# Designing a nanobody against a DUF397 domain-containing protein

Target, a DUF397 domain-containing protein: MADIPPNLDWVRAAPEDAEGPGPWIEIAFGEGDDGEAPVYIRETNDPDNVVTTNRRKWDAFVLGVQAGEFDHFVEGLEDAENSAP

Starting nanobody, numbered sequentially along its chain: QVQLQESGGGLVQSGGSLRLSCAASRNIKAFLAIGWYRQAPGNQRELVASILISGTTYYVDSVKGRFTISRDIAENTVYLQMNSLNPEDTAVYYCKGVLFYGTPLVAYWGKGTQVTVSS

All structures and outcomes here are computed, so each gain or loss in binding is a prediction rather than a measurement.

## CDR1, CDR2 and the target's helical face

What happens when CDR2 takes the change S54R?

It is predicted to be strongly deleterious. The binder's S54 lies against target F29 and R55 and hydrogen-bonds to target D59, whereas the arginine variant cannot be placed reliably. A long, positive side chain probably fits poorly in this small space beside the target's own arginine. The starting sequence remains the working design.

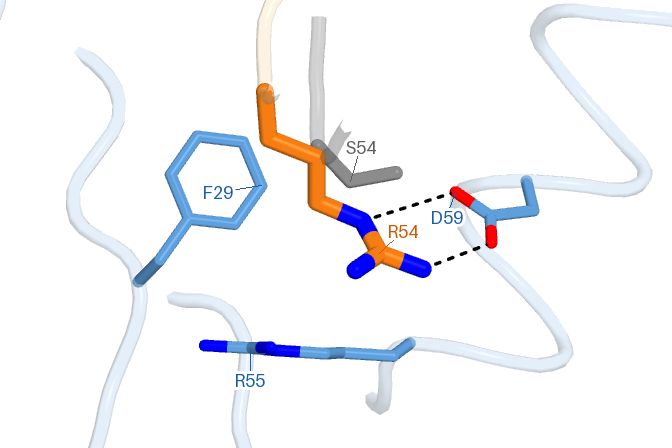
S54R beside target F29, R55 and D59, with the old side chain gray, the new one orange and target residues blue. Here and below, any dashes link polar atoms that lie close in one sampled model; the text goes by what most predictions agree on, which may be fewer bonds.

How does I34Y/S50G/T56V fare?

The prediction is strongly deleterious, and no dependable binding arrangement emerges. Binder I34 only grazes target Q66, but S50 hydrogen-bonds to it, as T56 does to target D59. Glycine and valine lack the hydroxyls for those bonds, a plausible cost that cannot be separated from the added bulk of Y34.

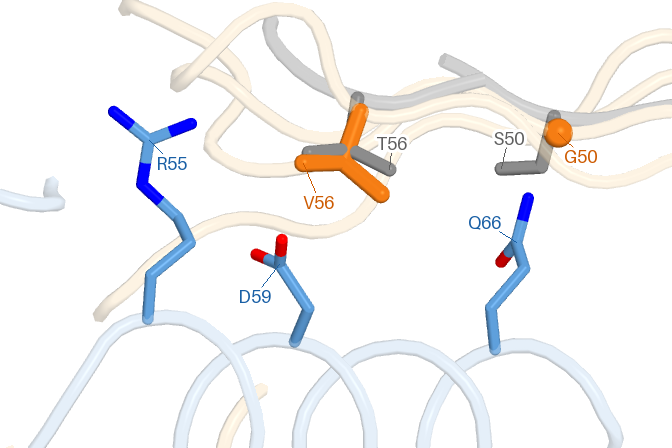
T56V and S50G near target R55, D59 and Q66, with the variant overlaid on the earlier pose.

What does A33Y do in CDR1?

This change is predicted to be beneficial and enters the working design. Alanine touches only target Q66, while tyrosine also reaches V62 and V65, so the gain probably comes from covering nonpolar helix surface. The binder shifts, bringing its L32 against target V62, its L52 against L63 and its T56 into a hydrogen bond with R55. Binder V2 leaves target P15, and binder R26 loses its salt bridge to D17.

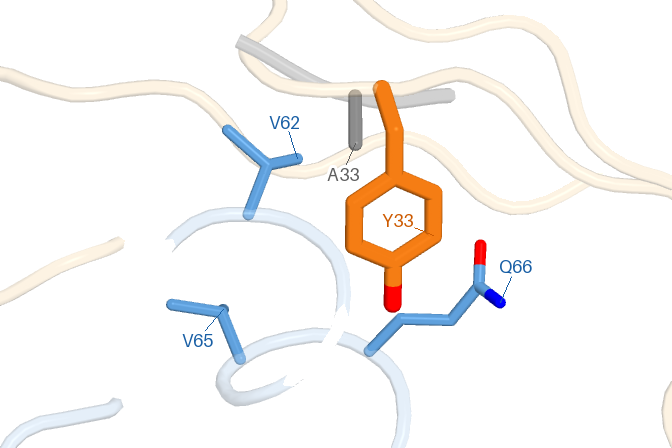
A33Y with target V62, V65 and Q66.

What follows from L52P/I53V/F100L?

Together they are predicted to be strongly deleterious. Binder L52 spans target D59, V62 and L63, but proline retains only V62, and binder Y33 loses target V65. V53 still meets target F29 and W58, and L100 adds target I27 and W58 to the existing A13 contact. Poorer coverage of the helix, or proline's constraint on the backbone, may outweigh those additions.

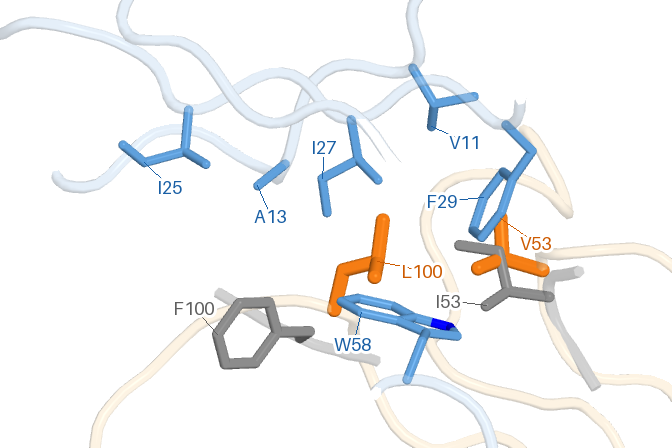
F100L and I53V among target V11, A13, I25, I27, F29 and W58.

## CDR3 and the target's loops

Does L105F make a difference?

It is predicted to be neutral, so leucine stays. Both residues contact target V65 and V74 and form backbone hydrogen bonds with F73 and E75. The ring also rests against target F61 and F73, but that added contact brings no evident advantage.

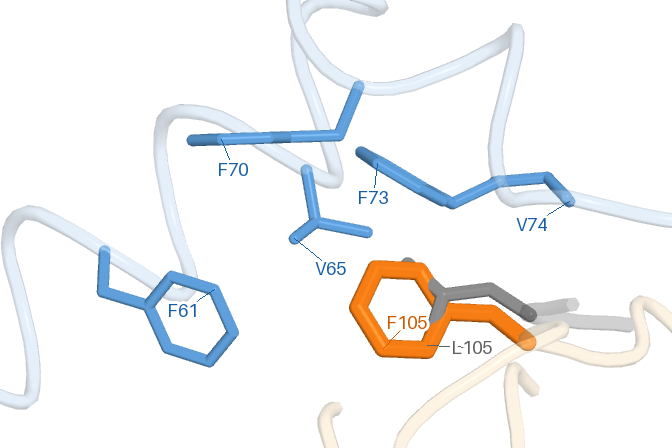
L105F with target F61, V65, F70, F73 and V74.

What about removing a hydroxyl with Y101F?

Again the prediction is neutral, and the change is not kept. Phenylalanine lies against target A14 and P15 just as tyrosine does, suggesting that the hydroxyl contributes little.

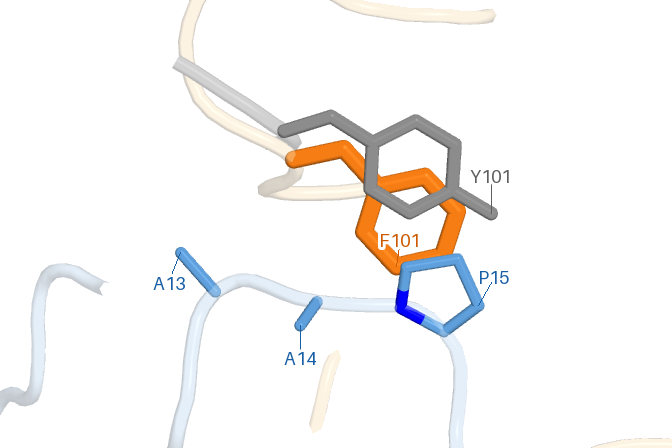
Y101F beside target A13, A14 and P15.

How does Y33F/Y101E/V106Y compare with the working design?

This design is predicted to be neutral and is set aside. F33 preserves the contacts with target V62, V65 and Q66, which suggests that the ring is the useful part of Y33. E101 still meets target A14 and P15, and Y106 makes fuller contact with target E75 than valine does. Binder R26 also gains a salt bridge to target E16.

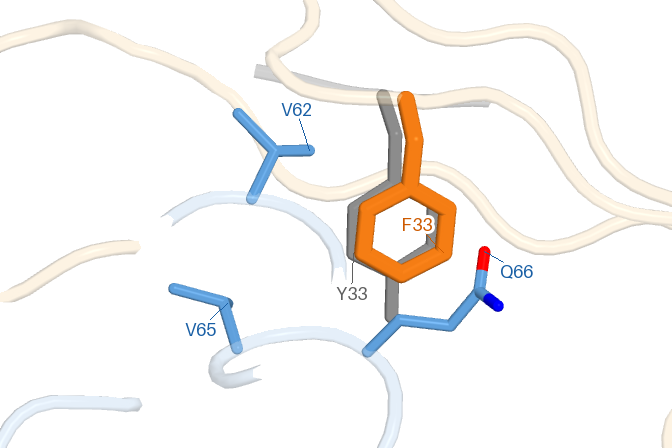
Y33F against target V62, V65 and Q66.

## CDR2 and CDR3 across the binding site

What is the effect of S54Y/G55E/T56R?

These neighbouring changes are predicted to be strongly deleterious. Y54 still hydrogen-bonds to target D59, but the backbone bond from binder position 54 to target R55 disappears. Binder E55 finds no lasting partner, and R56 trades threonine's hydrogen bonds to target R55 and D59 for a salt bridge to D59. Binder L32, Y33 and L47 lose helix contacts too, so the bulkier loop may disturb the wider fit.

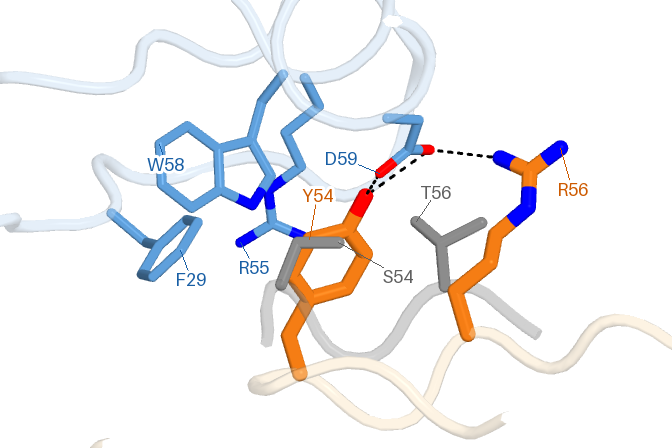
S54Y and T56R with target F29, R55, W58 and D59.

Where does S54V/Y101H/L105W lead?

The result is predicted to be strongly deleterious, with no trustworthy placement of the binder. Valine cannot supply serine's side-chain hydrogen bond to target D59, and tryptophan may crowd leucine's site by target V65 and V74. Histidine replaces the ring beside target A14 and P15. The individual effects are unresolved.

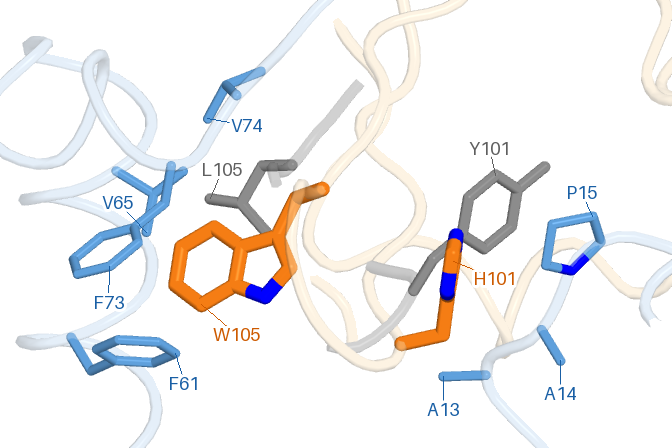
L105W and Y101H with target A13, A14, P15, F61, V65, F73 and V74.

What if Y101I replaces the ring with a branched chain?

The swap is predicted to be neutral and is not adopted. Isoleucine keeps the contacts with target A14 and P15, so these apparently need no aromatic ring. Elsewhere, binder R26 forms a salt bridge with target E16 and binder A107 reaches L77, while binder T56 sits less snugly against D59.

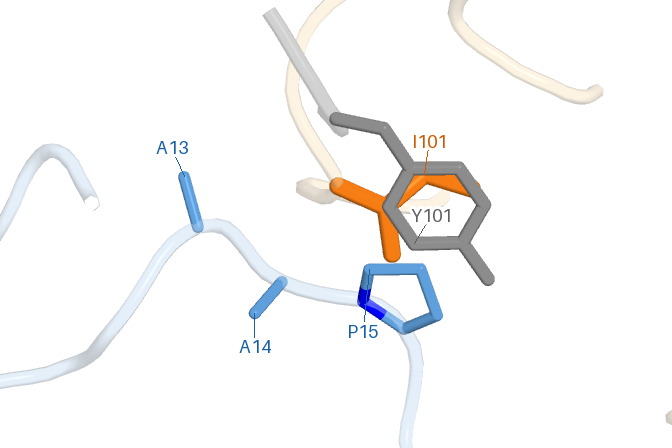
Y101I beside target A13, A14 and P15.

How does the binder respond to R26V/L52R/T56Q?

The combination is predicted to be strongly deleterious, and its contacts cannot be modelled reliably. In the working design, R26 only brushes target E16, whereas L52 covers target D59, V62 and L63 and T56 bonds to target R55 and D59. The CDR2 changes are therefore the likelier cause, putting a charge on partly nonpolar surface and lengthening a short polar side chain.

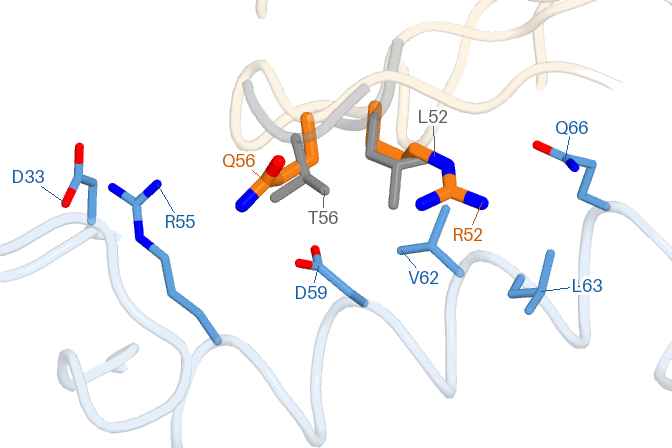
L52R and T56Q with target D33, R55, D59, V62, L63 and Q66.

## The CDR1 edge and the base of CDR3

What does N27L bring?

Its effect is predicted to be neutral, and asparagine is retained. N27 rests against target E16, which leucine scarcely reaches, while binder A107 picks up target L77. The contact at this edge seems dispensable.

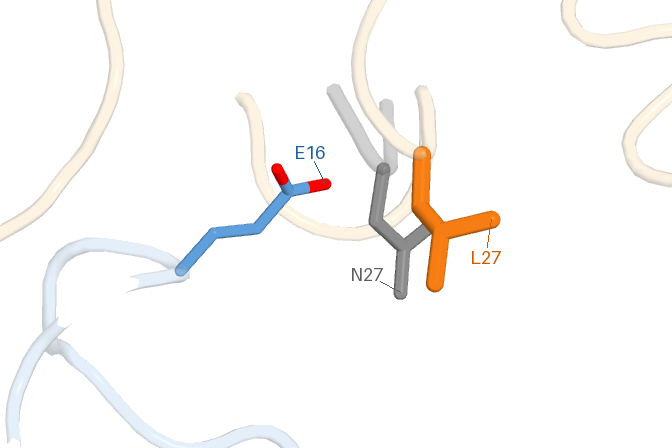
N27L next to target E16.

What comes of K29R/S50P/V98Y?

This set is predicted to be deleterious. R29 keeps lysine's salt bridge to target D9 and adds contact with V11. P50 gives up serine's hydrogen bond to target Q66 and meets F70 and F73, while Y98, replacing a marginal contact, lies against target V65 and bonds to Q66. The binder shifts, its L32 leaving target W58 and its Y33 leaving V65. The new contacts may come at the expense of a better original seating.

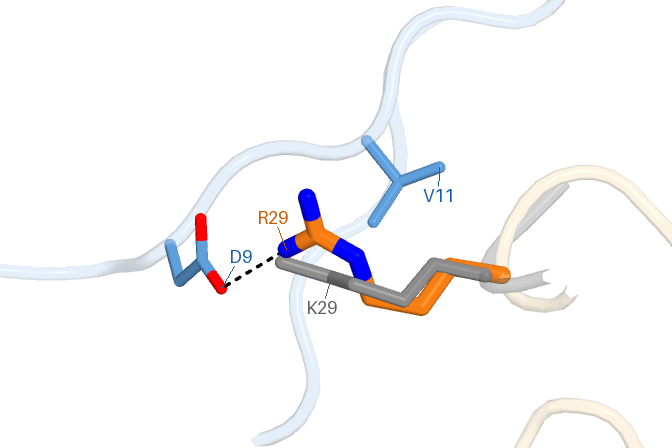
K29R with target D9 and V11.

How does T56H/K96I/F100I turn out?

It is predicted to be strongly deleterious, leaving the binder's position uncertain. Beforehand, T56 bonds to target R55 and D59, F100 touches target A13, and K96 has no consistent target partner. Disrupting threonine's bonds would fit the earlier designs that replace T56, although none changes it alone.

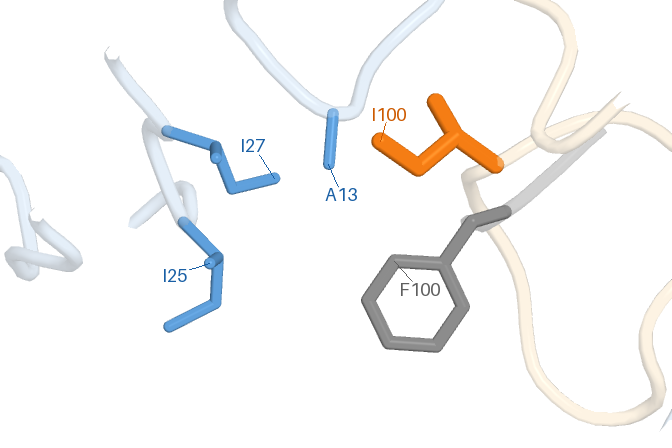
F100I with target A13, I25 and I27.

And Y33A/L99E/Y101E?

Here too the prediction is strongly deleterious, with no credible complex to inspect. Alanine removes the ring covering target V62, V65 and Q66. Binder L99 has no stable target contact and Y101 lies by target A14 and P15, but making both glutamate adds negative charge near an acidic loop. Either the lost ring or that charge could contribute.

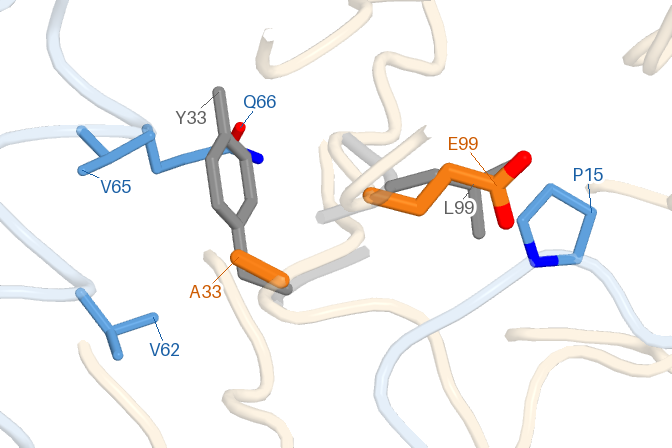
Y33A and L99E with target P15, V62, V65 and Q66.

## The CDR2 flank and the CDR3 tip

Does G55S alter the picture?

The change is predicted to be neutral, so glycine remains. Binder G55 only skims target R55, and serine makes no persistent contact. Binder R26 gains a salt bridge to target D17 as binder Y58 loses L63. The loop seems to tolerate a small side chain here.

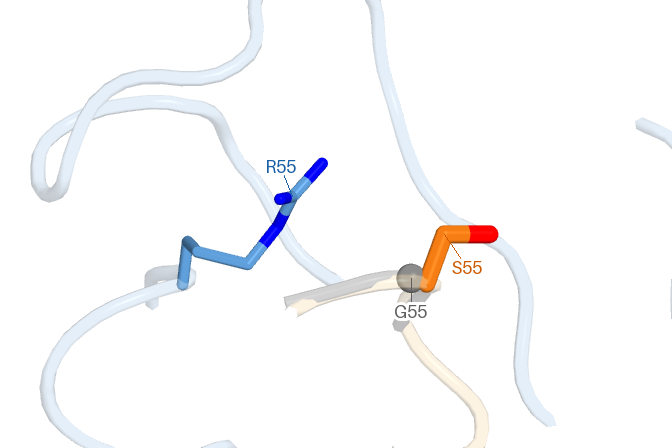
Binder G55S near target R55.

What results from Y58R/Y101E/V106G?

This combination is predicted to be beneficial and becomes the working design. Binder R58 keeps tyrosine's contact with target L63, and G106, like valine, hardly engages the target. E101 leaves target A14, retains P15 and gains a hydrogen bond to the backbone of E16, despite the like charge of nearby D17.

Binder F100, P104 and A107 gain contacts with target A14, F73 and L77, respectively, while binder L32, L47 and P104 lose target W58, Q66 and E75. The new bond or a more flexible CDR3 may help, but this comparison cannot single out one change.

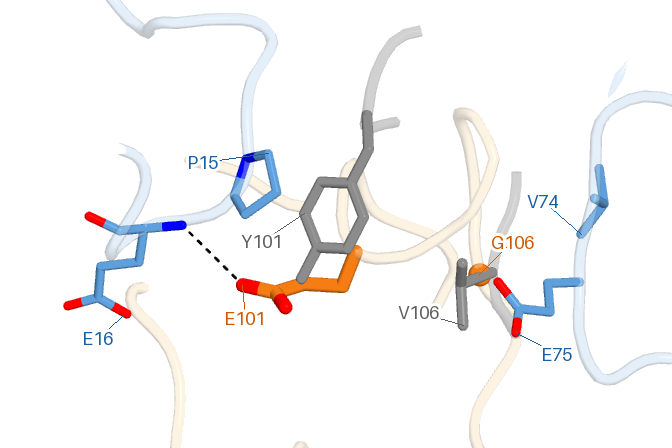
Y101E and V106G with target P15, E16, V74 and E75, the earlier binder overlaid on the variant's pose.

What happens when E101Y alone restores the tyrosine?

The reversal is predicted to be deleterious, so E101 stays. Tyrosine lies along target A13, A14 and P15 but lacks the bond to E16. The binder shifts: its F100 exchanges target A14 for I27 and W58, its P104 leaves F73, and its L105 loses the backbone bond to F73. Glutamate thus appears useful alongside R58 and G106. Its value probably depends on context, since the earlier designs containing it are predicted to be neutral or strongly deleterious.

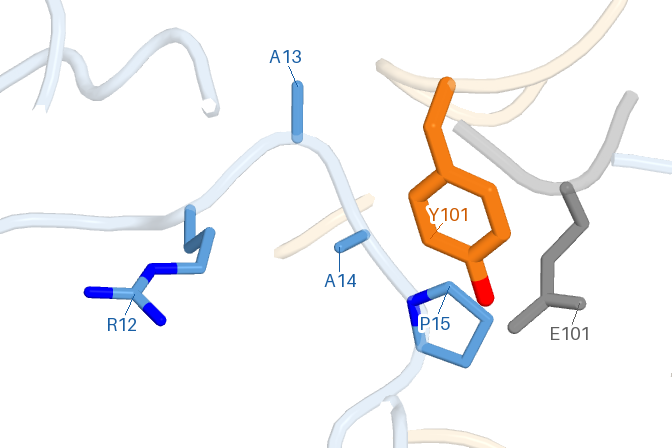
E101Y with target R12, A13, A14 and P15, the earlier binder overlaid on the variant's pose.

## The whole interface

Which design comes out best?

The nanobody carrying A33Y/Y58R/Y101E/V106G is predicted to bind far better than the starting one, with moderate confidence in its modelled interface.

Its sequence is: QVQLQESGGGLVQSGGSLRLSCAASRNIKAFLYIGWYRQAPGNQRELVASILISGTTRYVDSVKGRFTISRDIAENTVYLQMNSLNPEDTAVYYCKGVLFEGTPLGAYWGKGTQVTVSS

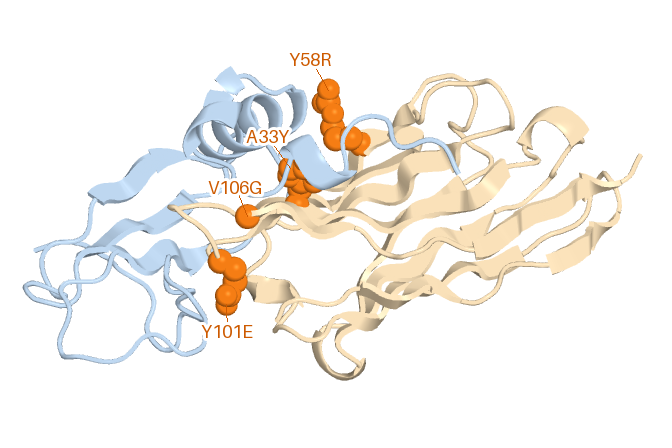
The final complex, with the target pale blue, the binder pale orange and side chains that differ from the start as orange spheres.

What does this target want from a binder?

The predictions favor nonpolar coverage of the target's helical face, with an aromatic ring at binder position 33 over target V62, V65 and Q66, and leucine at 52 against D59, V62 and L63. Binder I53 covers target F29 and W58. Around this patch they favor short, hydroxyl-bearing binder residues: S50 for target Q66, S54 for D59, and T56 for R55 and D59. The evidence for positions 50, 52, 53 and 56 comes only from contacts and combined changes.

In CDR3, the predictions favor E101 bonding to the backbone of target E16 when binder R58 and G106 are present. Binder positions 105 and 107 pair with the target backbone at F73 and E75, and either leucine or phenylalanine serves at 105.

They argue against bulky replacements at binder positions 54 and 56, proline or arginine at 52, and loss of the serine at 50. Added contact alone is a poor guide, and the favored designs are those that preserve CDR2's close polar fit while covering the neighbouring helix surface.